# Nanobody mutations against a DUF1877 family protein

The target is a DUF1877 family protein from Cyanophyceae.

Target sequence: MGTTIWVLSKSKMTEGDDLDHSALFYAVEMLDPICEKLGLVKLSSFLDWTDFNINMSEDEEFPDEDTLRDTTSWFSPSEALPMLRALREYVKNSESERKSLFEQGKEHLSEELIEDLEDCIAKVEQISADGDLFHFCVVM

Starting nanobody, numbered sequentially along the chain: QLQLVESGGGLVQAGGSLRLSCTASGSVYLMGWFRQGPGKEREFVAYIDWVRGNTYYADSVKGRFTISRDNAKNTLYLQMNSLKSEDTAVYYCAAATFSDDGGYVWGKGTRVTVSS

Predicted complex (target, then binder):
Amino acid sequence: MGTTIWVLSKSKMTEGDDLDHSALFYAVEMLDPICEKLGLVKLSSFLDWTDFNINMSEDEEFPDEDTLRDTTSWFSPSEALPMLRALREYVKNSESERKSLFEQGKEHLSEELIEDLEDCIAKVEQISADGDLFHFCVVM
Amino acid sequence: QLQLVESGGGLVQAGGSLRLSCTASGSVYLMGWFRQGPGKEREFVAYIDWVRGNTYYADSVKGRFTISRDNAKNTLYLQMNSLKSEDTAVYYCAAATFSDDGGYVWGKGTRVTVSS
Repeated sequence: MGTTIWVLSKSKMTEGDDLDHSALFYAVEMLDPICEKLGLVKLSSFLDWTDFNINMSEDEEFPDEDTLRDTTSWFSPSEALPMLRALREYVKNSESERKSLFEQGKEHLSEELIEDLEDCIAKVEQISADGDLFHFCVVM
Repeated sequence: QLQLVESGGGLVQAGGSLRLSCTASGSVYLMGWFRQGPGKEREFVAYIDWVRGNTYYADSVKGRFTISRDNAKNTLYLQMNSLKSEDTAVYYCAAATFSDDGGYVWGKGTRVTVSS
């Protein structure tokens, strides 16, 4: 019961993906410096906070899907895929480095992080093959 | 870890203006303002996506309040114009967290009192 990331495509929105990637969300703050160290675009550059903000507000009207599609930011898979693949290799290379991304008592999420990255990569690759745009939707 | 320090609250007459500030001690990704009026629950006022600069406002403040940021100073602002007595509240700065508890880290709050 917490905040997570869904991989959305512009054409399919929530119909395309509602699978939680919570380990990835928890690791963003620690993964961003790794992106910088590797000379890559930051993971956080592809987050969309619109759903999170609406859920944290007392707004009585949630915008319809077409409005959300037209008012949020969308990104090319080609901008993100090199970074996502590099992060996958980084986290797979060292169990101790992977576990260090999480608080004590949550190190079990380190294996879920690999699974989350693998799934996000597969989804973003499919979105690329479809000629579409994506973002990482932050969902409460 | 992340610390948020608000300032700028005070007493102001209805129709007046006030500017709130909030300085963050570290990296931020999404910041906003909430407020809690007397006997009321804490309610949303405005957010800004720190990376892209997109803003969102509660209906009750649209057109009167402007949220903004200064990246160099790591500081969030809320410009409040055309103040009304119902804007009286403690205003809290908030920054989103990357934790399983979700939600925000909160500042201590700054009091705004609007008198007629």

All structures and outcomes here come from comparing computed predictions, not from measurement.

## Design 1: A96V

Binder A96, which rests against target W49 and F52, becomes valine. Versus the starting design, the A96V variant is predicted to be the weaker binder. Valine touches the same two rings, so the contacts do not explain the decline. Alanine stays.

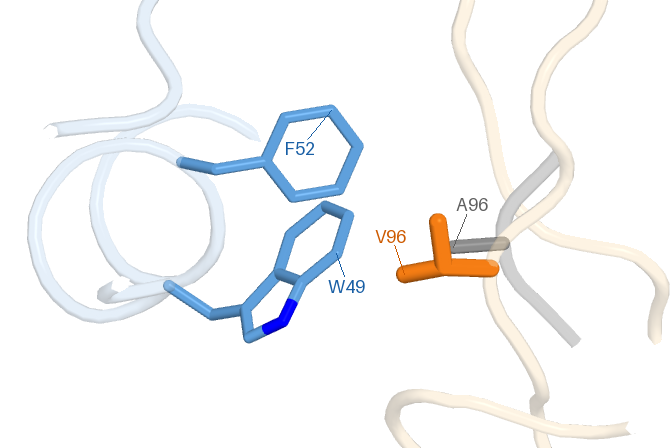
A96V beside target W49 and F52, with the old side chain in gray, the new one in orange and target residues in blue. Each close-up shows one of several predicted models, with close polar atoms joined by dashes; some don't hold up in repeat predictions, and the text doesn't count them.

## Design 2: Y29F/F98Y

Binder Y29, next to target S44, loses its hydroxyl. Binder F98, nestled among target F25, V28, E29, L47 and W49, gains one. In this variant, predicted recognition of the target is far poorer than in the starting design. No reliable binding pose emerges. A hydroxyl may be costly in the largely nonpolar surroundings of F98, but this pair alone cannot show which mutation is responsible. Both are dropped.

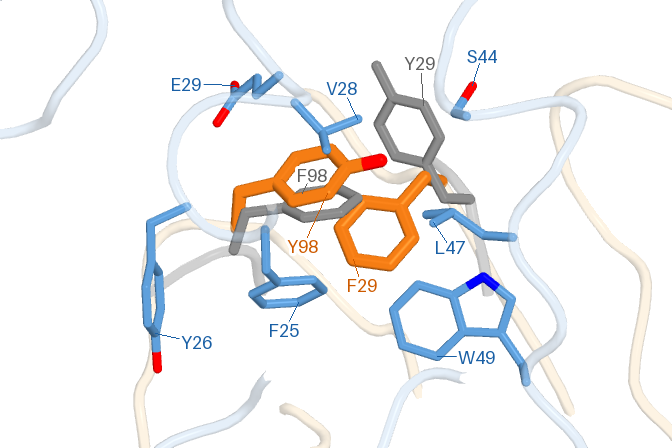
Y29F/F98Y with target F25, Y26, V28, E29, S44, L47 and W49.

## Design 3: D100P

Binder D100 leans on target Y26 and forms a salt bridge with target K106. Introduce D100P and the prediction shows essentially no shift in binding. Proline still meets Y26 and gives up the salt bridge, while its backbone hydrogen-bonds to that of target T3. The loss and gain may roughly cancel. The starting design remains the best so far.

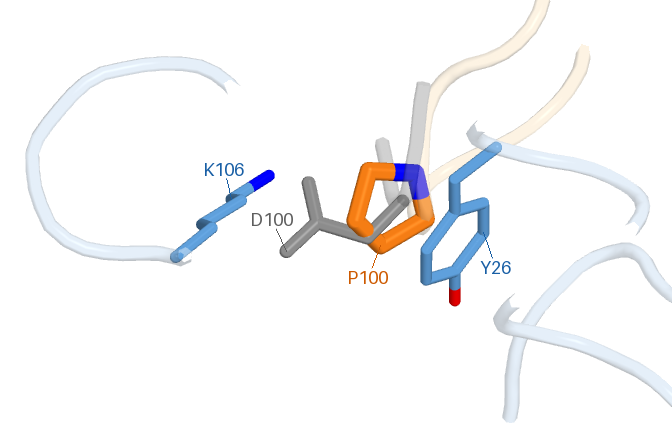
D100P with target Y26 and K106.

## Design 4: F98Y

Binder F98 alone becomes tyrosine, amid target F25, V28, E29, L47 and W49. Versus the best design so far, this variant is expected to be a much weaker binder. The nanobody cannot be placed on the target with confidence. F98Y is therefore enough to produce a loss like that of design 2, perhaps because the hydroxyl finds neither room nor a hydrogen-bond partner. Phenylalanine stays.

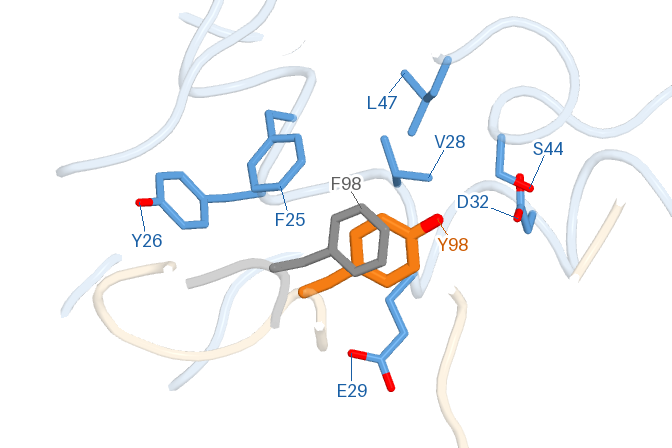
F98Y with target F25, Y26, V28, E29, D32, S44 and L47.

## Design 5: L30F/S99D

Binder L30, which lies against target W49, F52 and N53, becomes phenylalanine. Binder S99, which only grazes target F25 and Y26, becomes aspartate. In this variant, modelled recognition is poorer than in the best design so far.

F30 keeps the same partners, and D99 sits near target E103. Elsewhere, binder R42 reaches target E58 and binder F44 reaches target N53. Repulsion between D99 and E103 is a plausible cause, as is crowding by the larger ring, and the two cannot be separated. Neither mutation is kept.

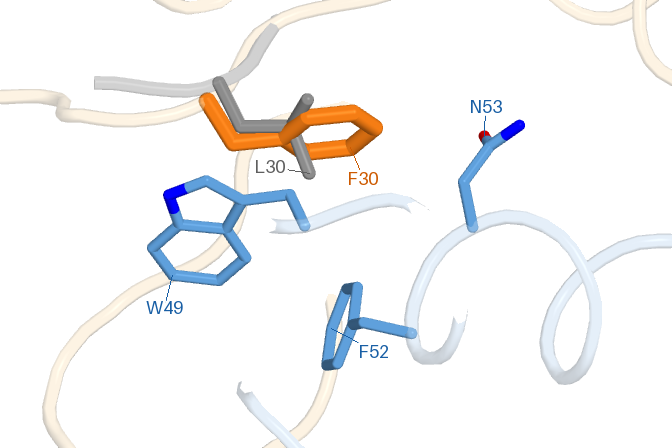
L30F with target W49, F52 and N53.

## Design 6: F98N

A small polar amide replaces the ring of binder F98, which fills the patch around target F25, V28, L47 and W49. Introduce F98N and what you get is a steep decline in predicted binding. No dependable complex is modelled. Asparagine presumably cannot cover this hydrophobic surface as phenylalanine does, and the mutation is discarded.

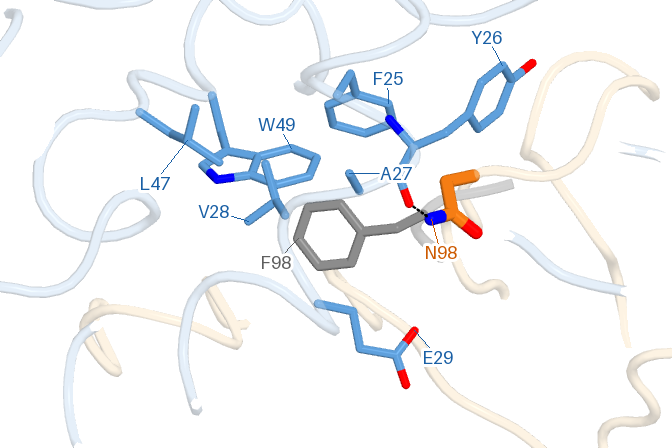
F98N with target F25, Y26, A27, V28, E29, L47 and W49.

## Design 7: D49F

Binder D49, in only glancing contact with target W49, becomes phenylalanine. Versus the best design so far, the D49F variant is predicted to bind far more weakly. Its position on the target is uncertain, so there are no new contacts to interpret. The ring may be too bulky, or the carboxylate may help shape the adjoining binder loop. Aspartate stays.

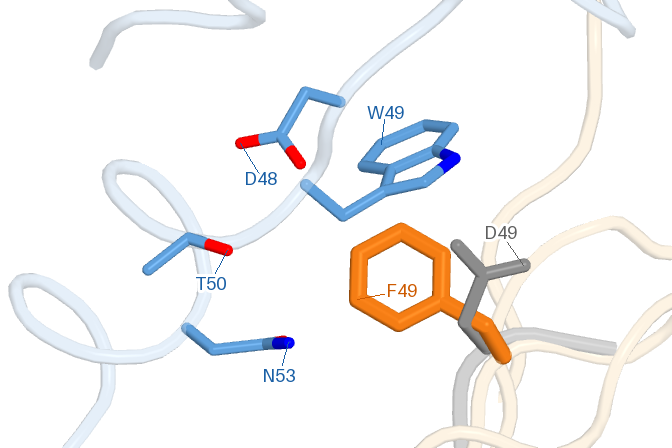
D49F laid onto the earlier design's pose, with target D48, W49, T50 and N53.

## Design 8: Y47S/D100P

Binder Y47, a framework residue touching target N53, shrinks to serine. Binder D100, the partner of target Y26 and K106, becomes proline. In this variant, predicted recognition improves over the best design so far.

S47 hydrogen-bonds to N53, and P100 lies against Y26 and K106. Binder F44 gains contact with target M56 and binder Y56 with target N53, while binder A96 loses target F52. Since D100P alone changes little, the gain probably depends on Y47S, by itself or together with proline. Removing the large ring may let this face of the nanobody settle closer. Both mutations are carried forward.

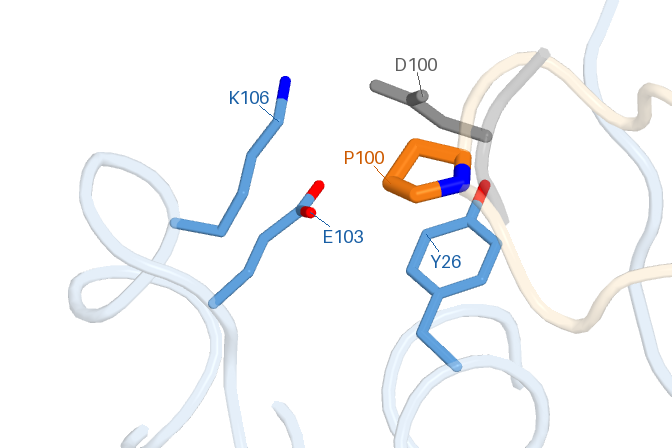
D100P with target Y26, E103 and K106.

## Design 9: A96V

Binder A96, which now touches only target W49, again becomes valine. Introduce A96V here and the result is an improvement in computed binding. Valine reaches both W49 and F52 of the target, restoring the contact lost in design 8.

In design 1, alanine already meets both rings and the same mutation is unfavorable. Y47S/D100P may have opened a small gap that valine can fill, so the value of a mutation seems to depend on its neighbors. A96V is kept.

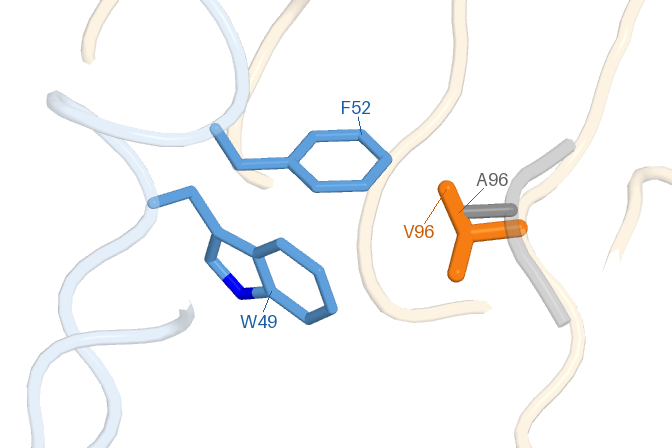
A96V with target W49 and F52.

## Design 10: D49L

Binder D49, now resting against target W49, becomes leucine. Versus the best design so far, the D49L variant is expected to be much the weaker binder. No trustworthy pose is found. Leucine is far closer to aspartate in size than phenylalanine is, so loss of the carboxylate explains both results better than bulk does. The mutation is dropped.

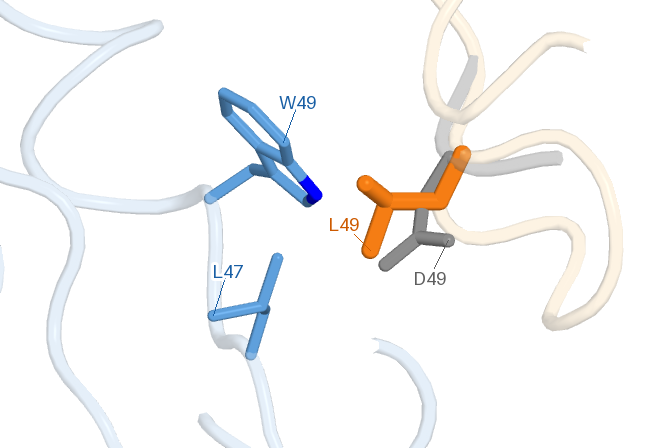
D49L laid onto the earlier design's pose, with target L47 and W49.

## Design 11: G103M

Binder G103, in the CDR3 loop, has no consistent contact with the target and becomes methionine. In this variant, modelled recognition is better than in the best design so far. M103 reaches target F52 and M140. Its flexible, nonpolar side chain likely extends the hydrophobic cluster that binder L30, V96 and Y104 form around F52. G103M joins Y47S/A96V/D100P.

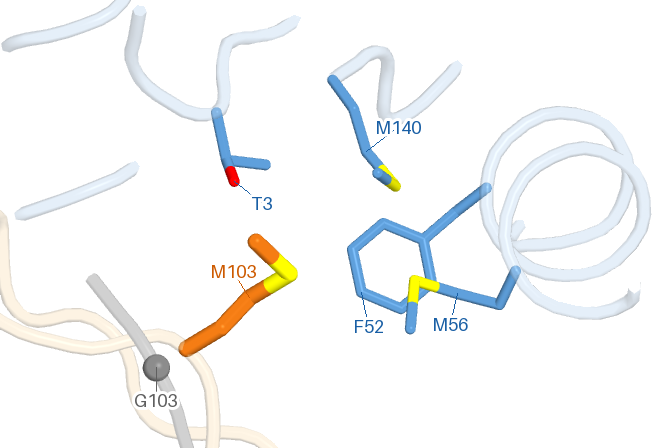
G103M with target T3, F52, M56 and M140.

## Design 12: S99I

Binder S99 now hydrogen-bonds to target E103. Introduce S99I and predicted binding declines. Isoleucine still touches E103, but its side chain cannot donate a hydrogen bond. Setting a hydrocarbon against a carboxylate, in place of a hydroxyl, probably accounts for the loss. Serine stays.

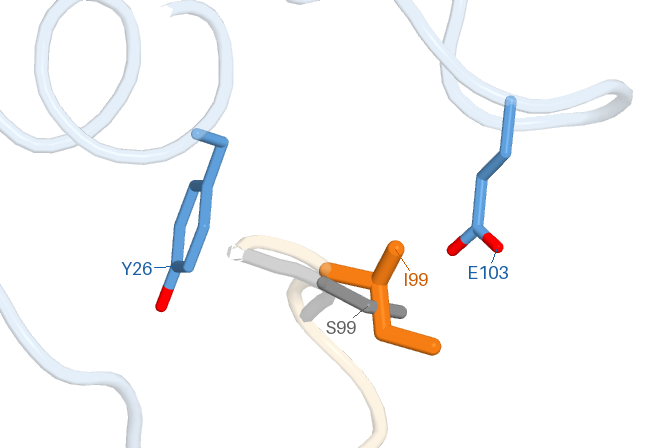
S99I with target Y26 and E103.

## Design 13: Y29R/F98R

Two binder aromatics become arginine: Y29, which contacts target E29 and S44, and F98, which contacts target F25, Y26, V28, E29, L47 and W49. Versus the best design so far, this variant is predicted to be a far weaker binder.

The nanobody shifts, and neither arginine finds a stable partner. Binder F44 loses target M56 and S57, and binder Y56 loses target N53. A charge at position 98 likely suits the hydrophobic patch poorly, in line with the other F98 replacements, though Y29R may contribute. Neither is kept.

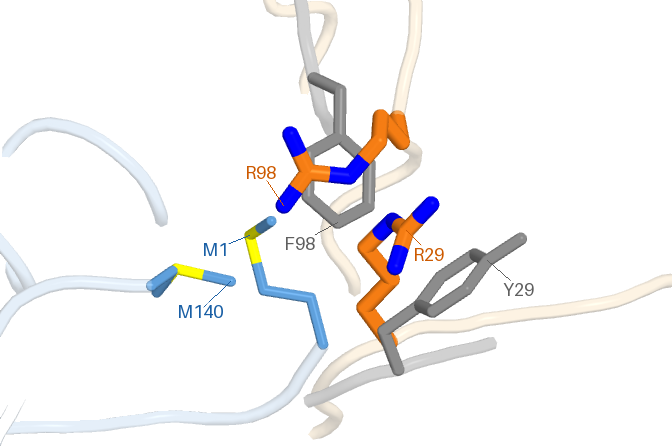
Y29R/F98R with the old binder laid onto the new pose, showing target M1 and M140.

## Design 14: S47T/T97L

Binder S47, hydrogen-bonded to target N53, becomes threonine. Binder T97, which just brushes target F25, becomes leucine. In this variant, computed recognition about equals that of the best design so far.

T47 preserves the hydrogen bond, and L97 remains at the fringe of F25. Other contacts trade off: binder Y56 exchanges target T50 for I54, binder M103 gains target M56, and binder F98 loses target L47. Either small hydroxyl residue seems to serve at position 47. The pair is not carried forward.

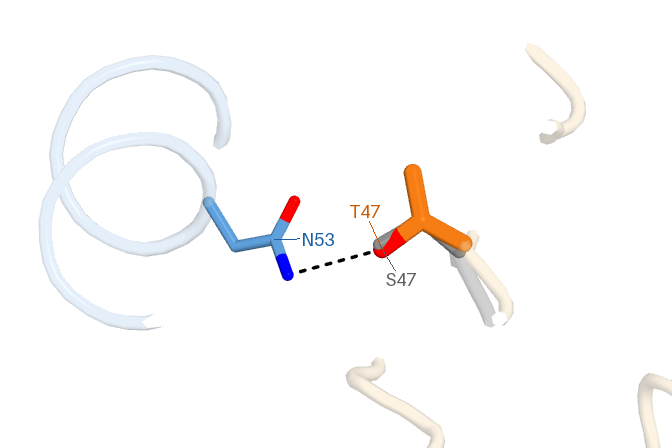
S47T with target N53.

## Design 15: D49E

Binder D49, against target W49, grows by one methylene. Introduce D49E and what you get is no real shift in predicted binding. Glutamate keeps the W49 contact, although it sits near the like charge of target D48. Set beside D49F and D49L, this suggests that the position needs an acidic, or at least polar, group more than an exact length. Aspartate is retained.

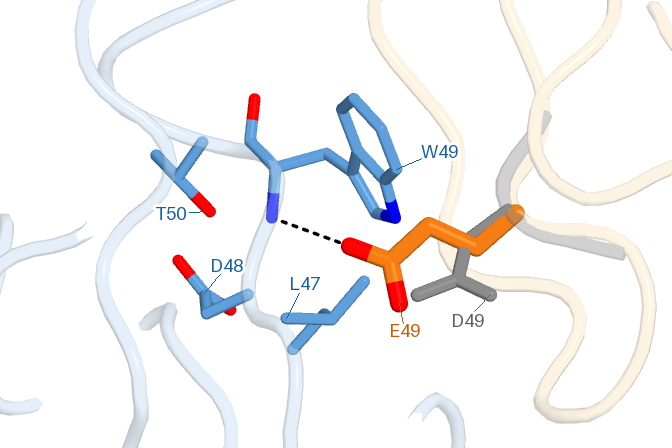
D49E with target L47, D48, W49 and T50.

## Design 16: L30P/P100D

Binder L30, in contact with target W49, F52 and N53, becomes proline. Binder P100, beside target Y26 and K106, reverts to aspartate. In this variant, predicted recognition is far poorer than in the best design so far. No convincing bound arrangement appears. Aspartate and proline perform alike at position 100 in design 3, so L30P is the likelier cause, although it is not tested alone. Proline would shorten the hydrophobic reach and could distort the backbone. Both mutations are dropped.

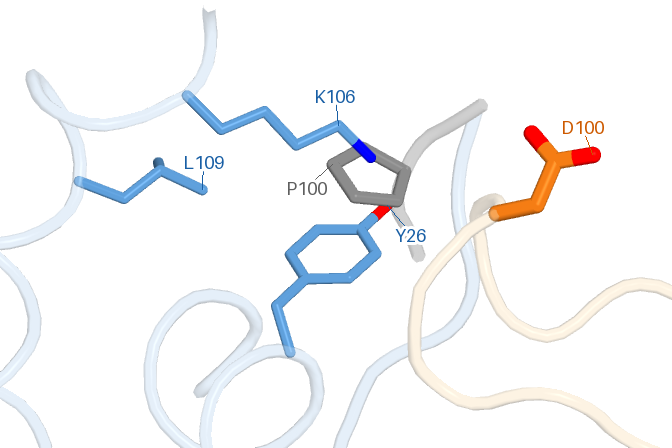
P100D with target Y26, K106 and L109.

## The best design: Y47S/A96V/D100P/G103M

Design 11 is the best overall. Its interface is modelled with confidence, and its predicted binding is far better than that of the starting nanobody.

Final sequence: QLQLVESGGGLVQAGGSLRLSCTASGSVYLMGWFRQGPGKEREFVASIDWVRGNTYYADSVKGRFTISRDNAKNTLYLQMNSLKSEDTAVYYCAAVTFSPDGMYVWGKGTRVTVSS

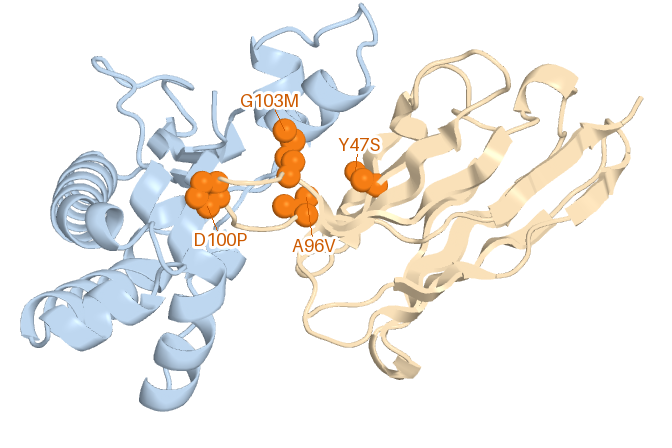
The whole final complex, with the target in pale blue, the binder in pale orange and side chains that differ from the start as orange spheres.

## What this target wants from a binder

The predictions favor hydrophobic coverage of two adjoining target patches. The one formed by F25, V28, L47 and W49 takes phenylalanine at binder position 98, where even tyrosine is very costly. The one around target W49, F52 and M56 takes binder L30, M103 and Y104, flanked by F34 and F44. Valine at binder position 96 helps there with Y47S/D100P in place, but hurts in the starting design.

Around this core, the predictions favor a small hydroxyl residue at binder position 47 for target N53, serine at 99 for target E103, and aspartate or glutamate at 49. Binder position 100 accepts proline or aspartate in the starting design, and the best design carries proline.

They disfavor polar or charged replacements for binder F98 and hydrophobic residues at binder positions 49 and 99. Proline or phenylalanine at 30 and aspartate at 99 also look risky, though that evidence comes only from paired mutations.